# Redesigning a minibinder against ribonuclease P protein component 4

Target sequence: MNAIMKYNDQYKVRMIAKERIEKLFRLASECYSRDPVLADRYVELARKIGMKCQVRIPKRFKMYFCKECNSFLVPGANSRIRNRPDGKGKVIITCLKCETIKRYPMNREKIQRKKDFIE

Starting binder, 71 residues: MNAEFKEKLLEALDKGDFEKFFDILIEFLESLDDESSSDSSYSEELLAEIDEIIELVEIFFEKVKKKKKKN

The site on ribonuclease P protein component 4 was a helical surface where hydrophobic residues, including Leu38, Tyr42 and Leu45, lay among basic ones such as Arg20, Arg41, Lys48 and Lys52. The binder met it with helices 2 and 3 and the loop between them, combining nonpolar packing with salt bridges from acidic side chains.

Every structure and effect on binding here was computed rather than measured. Each round made its changes on the running best, initially the starting binder.

## Round 1: Ser40Leu, Ile54Phe, Val57Ile

With Ser40Leu, Ile54Phe and Val57Ile, the binder was predicted to hold the target far more loosely. On helix 3, Ile54 had packed against target Arg20 and Leu24, and Val57 against Tyr42, while Ser40 only grazed Asp9. No reliable pose emerged, possibly because the larger side chains crowded the interface.

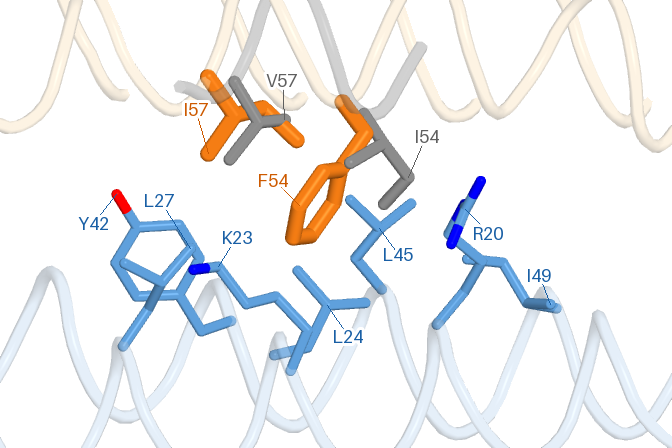
Ile54Phe and Val57Ile near target Arg20, Leu24 and Tyr42, with old side chains gray, new ones orange and target residues blue. These views use one predicted model apiece and draw its polar contacts as dashes; some don't hold up in repeat predictions, and the text doesn't count them.

## Round 2: Phe22Leu, Val57Ser, Phe61Lys

The computed effect of Phe22Leu, Val57Ser and Phe61Lys was strongly negative for binding. Phe22 on helix 2 and Val57 and Phe61 on helix 3 had all touched target Tyr42. The variant could not be placed confidently, suggesting that this hydrophobic cluster mattered.

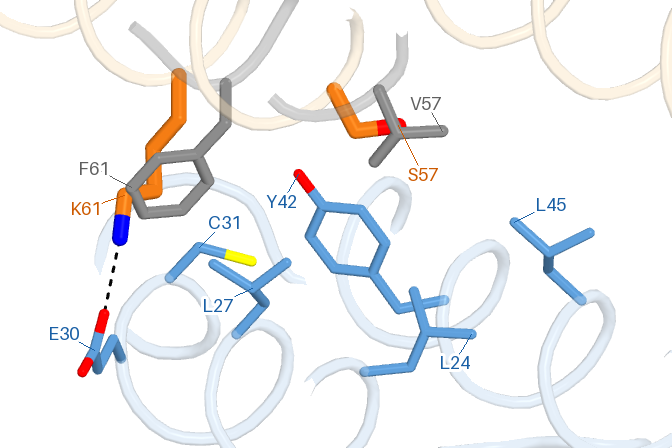
Phe61Lys and Val57Ser near target Leu27, Glu30 and Tyr42.

## Round 3: Leu29His, Leu32Trp, Glu35Asp

The Leu29His, Leu32Trp and Glu35Asp variant was modelled as a much weaker binder than the running best. Leu29 had rested against target Lys48, Ile49 and Lys52. In the binder's loop, Leu32 had made a backbone hydrogen bond to that same Lys52, and Glu35 was peripheral. Without a dependable new pose, the cause remained open.

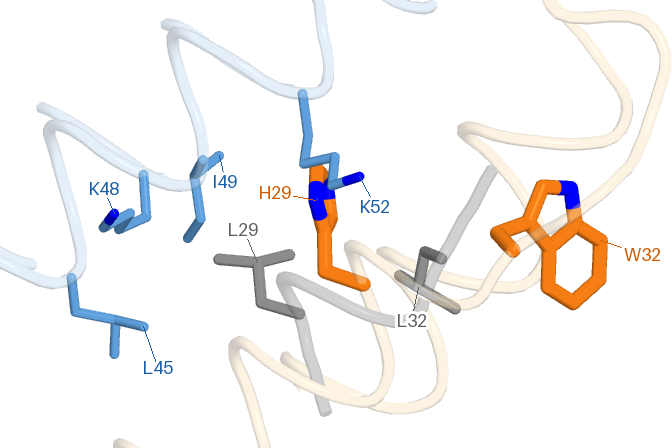
Leu29His and Leu32Trp, overlaid on the earlier pose, beside target Lys48, Ile49 and Lys52.

## Round 4: Phe22Gln, Asp23Gln, Glu58Tyr

Together, Phe22Gln, Asp23Gln and Glu58Tyr were predicted to be highly detrimental. Phe22 had lain against target Leu38, Arg41 and Tyr42, while Asp23 and Glu58 formed salt bridges with target Arg41 and Lys23, respectively. Losing the ring and both charges may explain why no convincing complex formed.

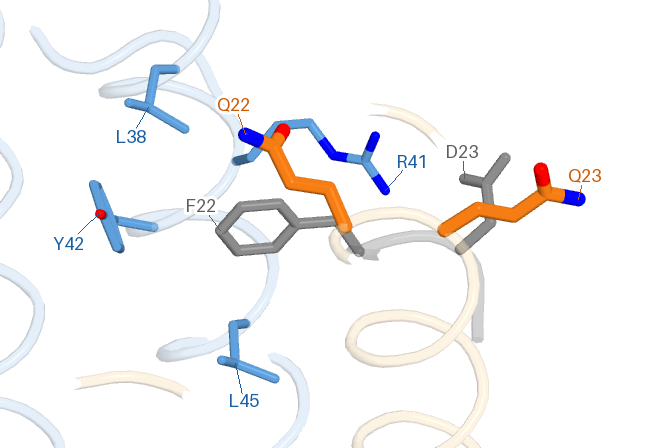
Phe22Gln and Asp23Gln, overlaid on the earlier pose, beside target Leu38, Arg41 and Tyr42.

## Round 5: Leu25Thr, Leu32Lys, Lys68Arg

For Leu25Thr, Leu32Lys and Lys68Arg, predicted affinity was far lower. Leu25 had only brushed target Leu45, and Lys68 target Arg34 and Asp35. A lysine at binder position 32 might have repelled target Lys52, but the pose was too uncertain to tell.

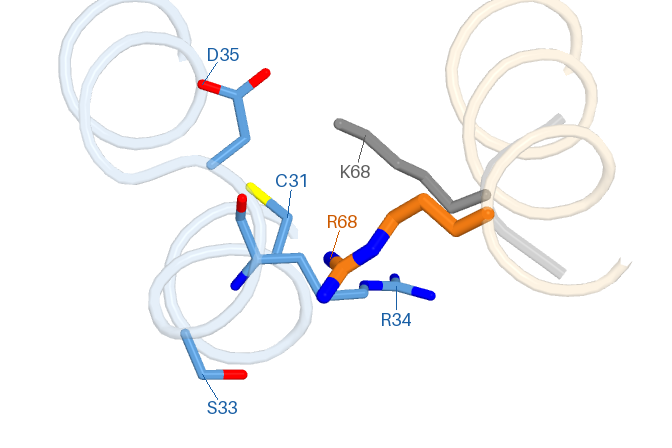
Lys68Arg, overlaid on the earlier pose, near target Arg34 and Asp35.

## Round 6: Phe5Tyr, Ser43Phe, Glu44Ile

Phe5Tyr, Ser43Phe and Glu44Ile gave a design expected to bind more tightly than the running best. On helix 3, Ser43 had scarcely reached target Val13, and Glu44 had no steady partner. Now Phe43 packed against target Val13, Lys52 and Cys53, and Ile44 against Lys12, Val13 and Ile16. Position 5, on helix 1, stayed out of the interface.

The pose shifted: binder Phe22 and Leu25 gained target Leu45, and Ser40 settled on Asp9, although binder Leu29 and Leu46 lost packing. Covering the nonpolar patch around target Val13 probably helped, but no change was tested alone. All three were carried forward.

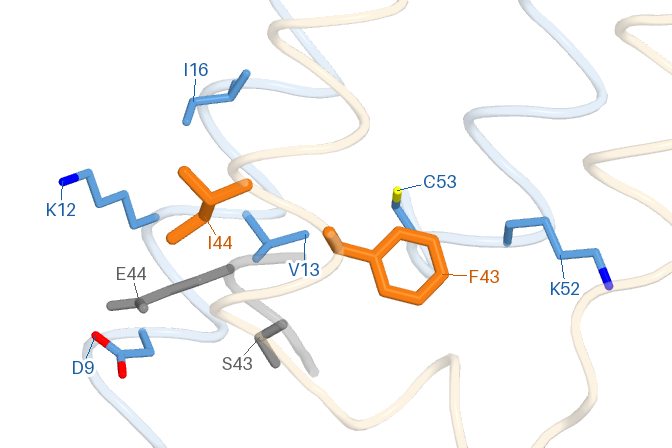
Glu44Ile and Ser43Phe among target Lys12, Val13, Ile16 and Cys53.

## Round 7: Ile26Tyr, Leu29Phe, Asp51Glu

With Ile26Tyr, Leu29Phe and Asp51Glu, modelled binding was much looser. Tyr26 kept the isoleucine's contacts with target Glu44, Leu45 and Lys48 and added a hydrogen bond to the backbone of Arg41, while Phe29 gained packing on target Ile49 and Lys52. However, Glu51 retained only the salt bridge to target Arg20, losing the one to Lys23, and binder Phe22 slipped off target Leu45. The new rings may have disturbed neighbouring packing.

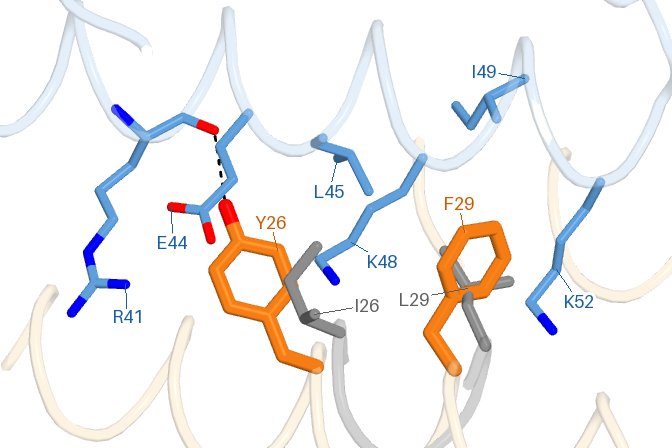
Ile26Tyr and Leu29Phe along target Arg41, Leu45, Lys48 and Lys52.

## Round 8: Asp23Trp, Ser40Thr, Glu62Gln

The calculation for Asp23Trp, Ser40Thr and Glu62Gln came out strongly negative for binding. Asp23 and Glu62 had paired with target Arg41 and Arg34, and Ser40 had touched target Asp9. No trustworthy pose remained, plausibly because two salt bridges were removed at once.

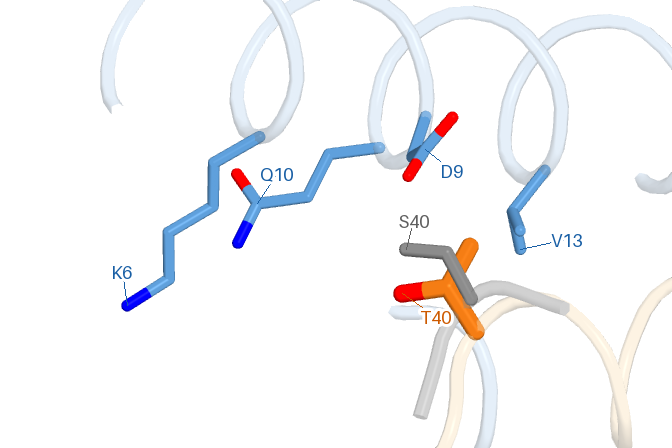
Ser40Thr near target Lys6, Asp9, Gln10 and Val13.

## Round 9: Ile26Arg, Ser40Lys, Phe43Leu

Set against the running best, the Ile26Arg, Ser40Lys and Phe43Leu variant was a far weaker binder in the prediction. It replaced side chains that had packed on target Leu45, Asp9 and Val13, respectively, and its placement was unreliable. Extra positive charge probably suited this basic site poorly.

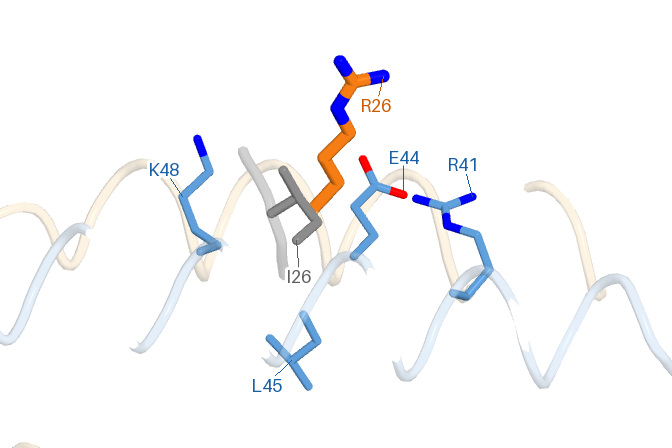
Ile26Arg, overlaid on the earlier pose, beside target Arg41, Glu44, Leu45 and Lys48.

## Round 10: Phe22Tyr, Leu29Ala, Glu30Asn

The combination of Phe22Tyr, Leu29Ala and Glu30Asn was computed to be severely detrimental. Phe22 had nestled among target Leu38, Arg41, Tyr42 and Leu45. Binder Leu29 and Glu30 had both leaned on target Lys48, the latter with a salt bridge. With that support altered too and no credible pose, the added hydroxyl could not be singled out.

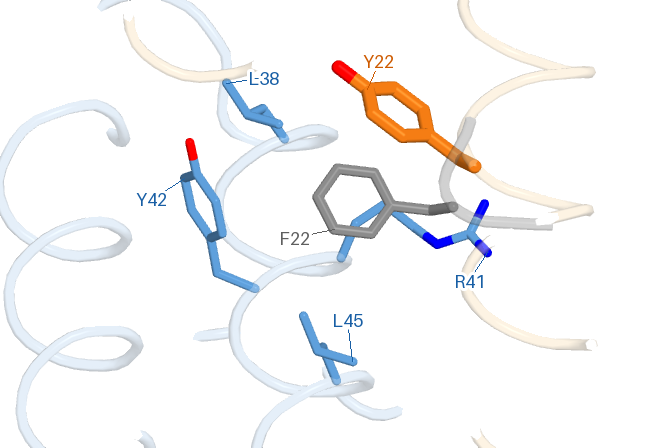
Phe22Tyr, overlaid on the earlier pose, among target Leu38, Arg41, Tyr42 and Leu45.

## Round 11: Leu29Val, Phe61Tyr, Glu62Ala

After Leu29Val, Phe61Tyr and Glu62Ala, predicted affinity was about the same. Val29 still touched target Lys48. Tyr61 stayed on target Leu38 and added a hydrogen bond to Asp35, whereas Ala62 gave up the salt bridge to target Arg34. Gains and losses may have cancelled, and the changes were not kept.

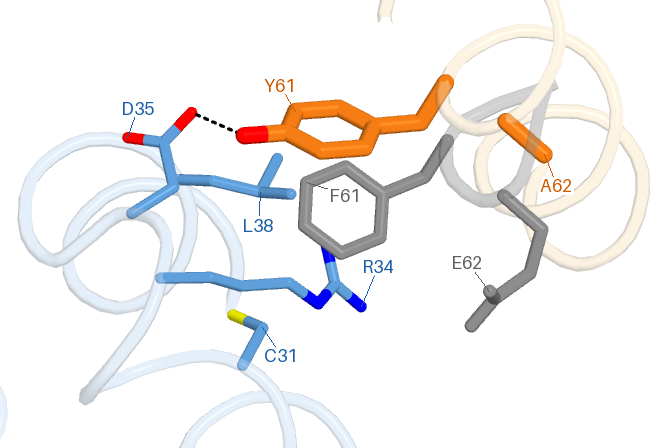
Phe61Tyr and Glu62Ala near target Arg34, Asp35 and Leu38.

## Round 12: Phe22Asp, Asp51Glu, Glu55Leu

Phe22Asp, Asp51Glu and Glu55Leu were expected to loosen binding greatly. A carboxylate replaced the ring facing target Leu38 and Leu45, and both altered acids had formed salt bridges with target Lys23. The model found no firm placement, perhaps reflecting the cost of burying charge and losing ion pairs.

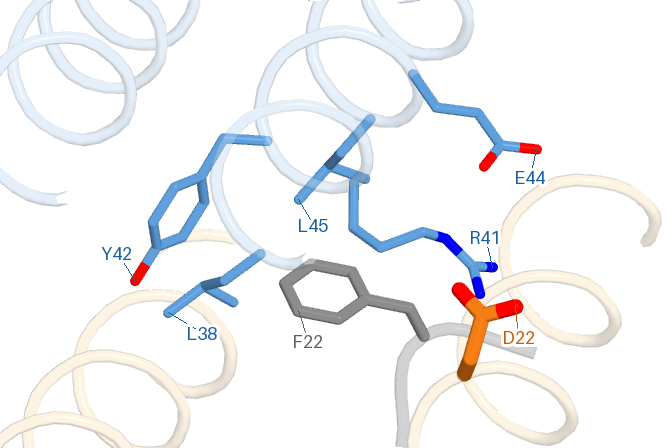
Phe22Asp, overlaid on the earlier pose, near target Leu38, Tyr42 and Leu45.

## Round 13: Phe22Glu, Phe43Ser, Ile50Trp

Carrying Phe22Glu, Phe43Ser and Ile50Trp, the design was predicted to bind far more loosely. It lost the rings covering target Tyr42 and Val13 and added bulk where Ile50 had only skimmed target Leu45 and Ile49. Stripping two hydrophobic patches could explain the lack of a reliable pose.

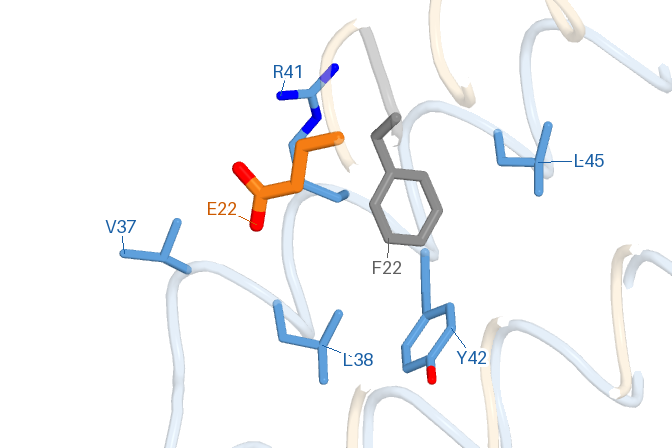
Phe22Glu, overlaid on the earlier pose, near target Leu38, Arg41 and Tyr42.

## Round 14: Ala48Asp, Glu58Gln, Lys65Glu

Computed against the running best, Ala48Asp, Glu58Gln and Lys65Glu were positive for binding. All lay on helix 3. Ala48 had hardly reached target Arg20, but Asp48 formed a salt bridge with it, although binder Leu47 lost its backbone hydrogen bond there. Gln58 kept the glutamate's packing on target Leu27. Glu65 stayed against target Arg34, where the lysine had brought like charges together. Better charge matching was the likely benefit, and all three changes were carried forward.

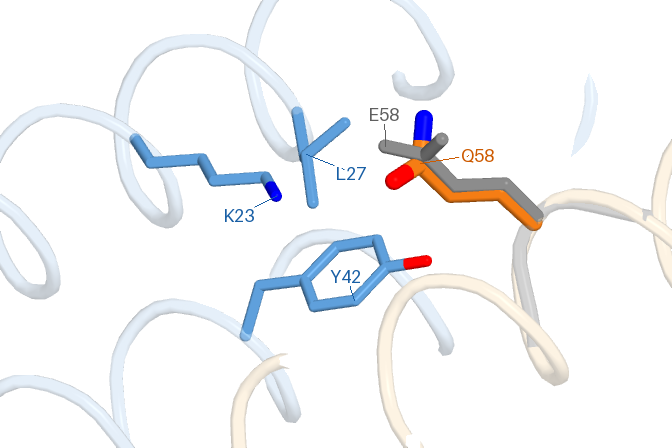
Glu58Gln near target Lys23, Leu27 and Tyr42.

## Round 15: Glu4Tyr, Glu19Arg, Phe22Met

The Glu4Tyr, Glu19Arg and Phe22Met variant was modelled as a weaker binder. Position 4 made no steady contact either way. Binder residue 19 traded a salt bridge with target Arg41 for one with Asp35, and Met22 kept target Arg41, Tyr42 and Leu45 but lost Leu38. The new ion pair apparently did not make up for the losses.

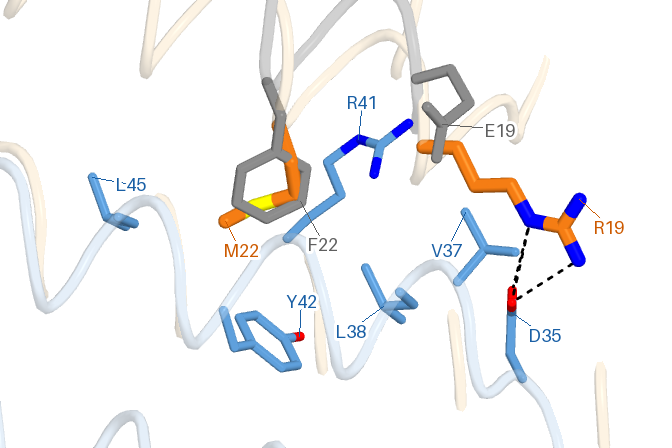
Phe22Met and Glu19Arg near target Asp35, Leu38 and Arg41.

## Round 16: Ile26Tyr, Ser40Tyr, Ile44Gln

The prediction judged Ile26Tyr, Ser40Tyr and Ile44Gln highly detrimental. Tyr26 added hydrogen bonds, and Tyr40 reached target Lys12 and Val13, but Gln44 lost those two residues and held only Ile16. As in round 7, tyrosine at position 26 coincided with binder Phe22 leaving target Leu45, suggesting that hydrogen bonds were a poor exchange for nonpolar fit.

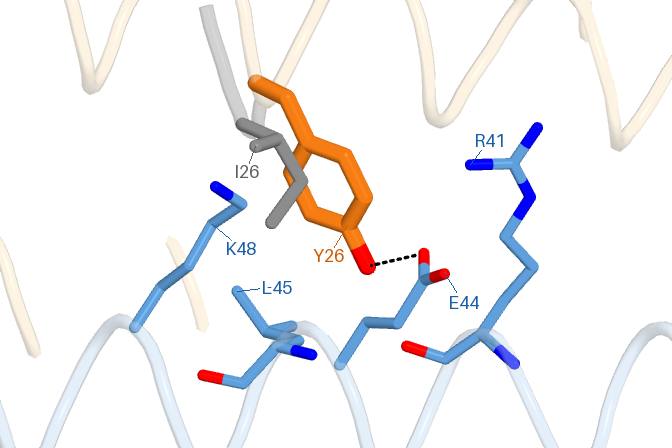
Ile26Tyr beside target Arg41, Glu44, Leu45 and Lys48.

## Round 17: Phe18Ser, Phe22Met, Leu29Met

With Phe18Ser, Phe22Met and Leu29Met, computed affinity was lower. Ser18 settled against target Leu38, Met22 kept the ring's packing partners, and Met29 extended to target Leu45 and Ile49. But the pose shifted, taking binder Leu25 and Ile26 off target Leu45 and breaking the salt bridge from Glu19 to target Arg41, which may have outweighed the gains.

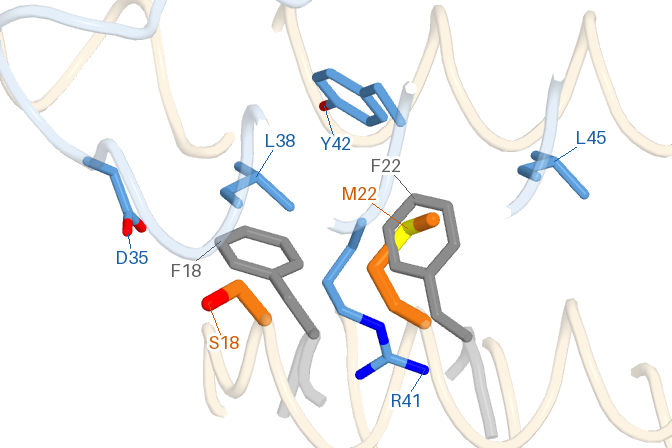
Phe22Met and Phe18Ser near target Leu38, Arg41 and Tyr42.

## Round 18: Phe22Met, Ser36Glu, Lys68Glu

Phe22Met, Ser36Glu and Lys68Glu gave a design expected to bind more loosely than the running best. Positions 36 and 68 had no steady target contact before or after. Met22 lost target Leu38 and Tyr42, making it the likeliest cause, even though binder Glu65 gained a salt bridge to target Arg34.

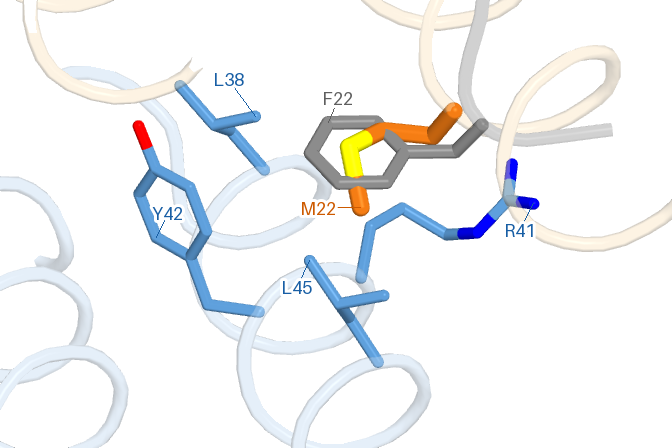
Phe22Met among target Leu38, Arg41, Tyr42 and Leu45.

## The final design and what the target wants

The overall best came from round 14 and carried Phe5Tyr, Ser43Phe, Glu44Ile, Ala48Asp, Glu58Gln and Lys65Glu. It was predicted to bind better than the start, with a confidently modelled interface.

Final sequence: MNAEYKEKLLEALDKGDFEKFFDILIEFLESLDDESSSDSSYFIELLDEIDEIIELVQIFFEKVEKKKKKN

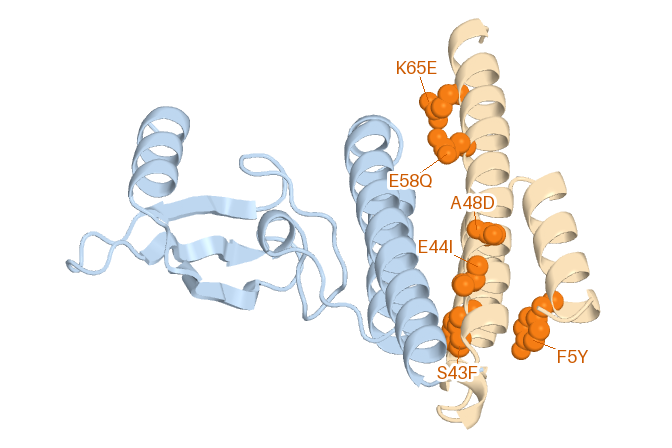
The final complex, with the target pale blue, the binder pale orange and side chains that differ from the start as orange spheres.

The predictions favored hydrophobic side chains along both contacting helices. On helix 2, these were phenylalanine at 22, against target Leu38, Tyr42 and Leu45, and isoleucine at 26. On helix 3, Phe43, Ile44 and Leu47 covered the patch around target Val13, Ile16 and Cys53, Ile54 met target Leu24, and an aromatic ring at 61 lay on target Leu38.

Around that core they favored acids: binder positions 19 and 23 facing target Arg41, 30 facing Lys48, 48 and 51 facing Arg20, 55 facing Lys23, and 62 and 65 facing Arg34.

They disfavored every variant that replaced binder Phe22, enlarged Ile26 or introduced a new positive charge, though these changes always came with others. Methionine at 22 at least preserved a pose. Extra contacts were not enough when they came at the expense of existing packing and salt bridges.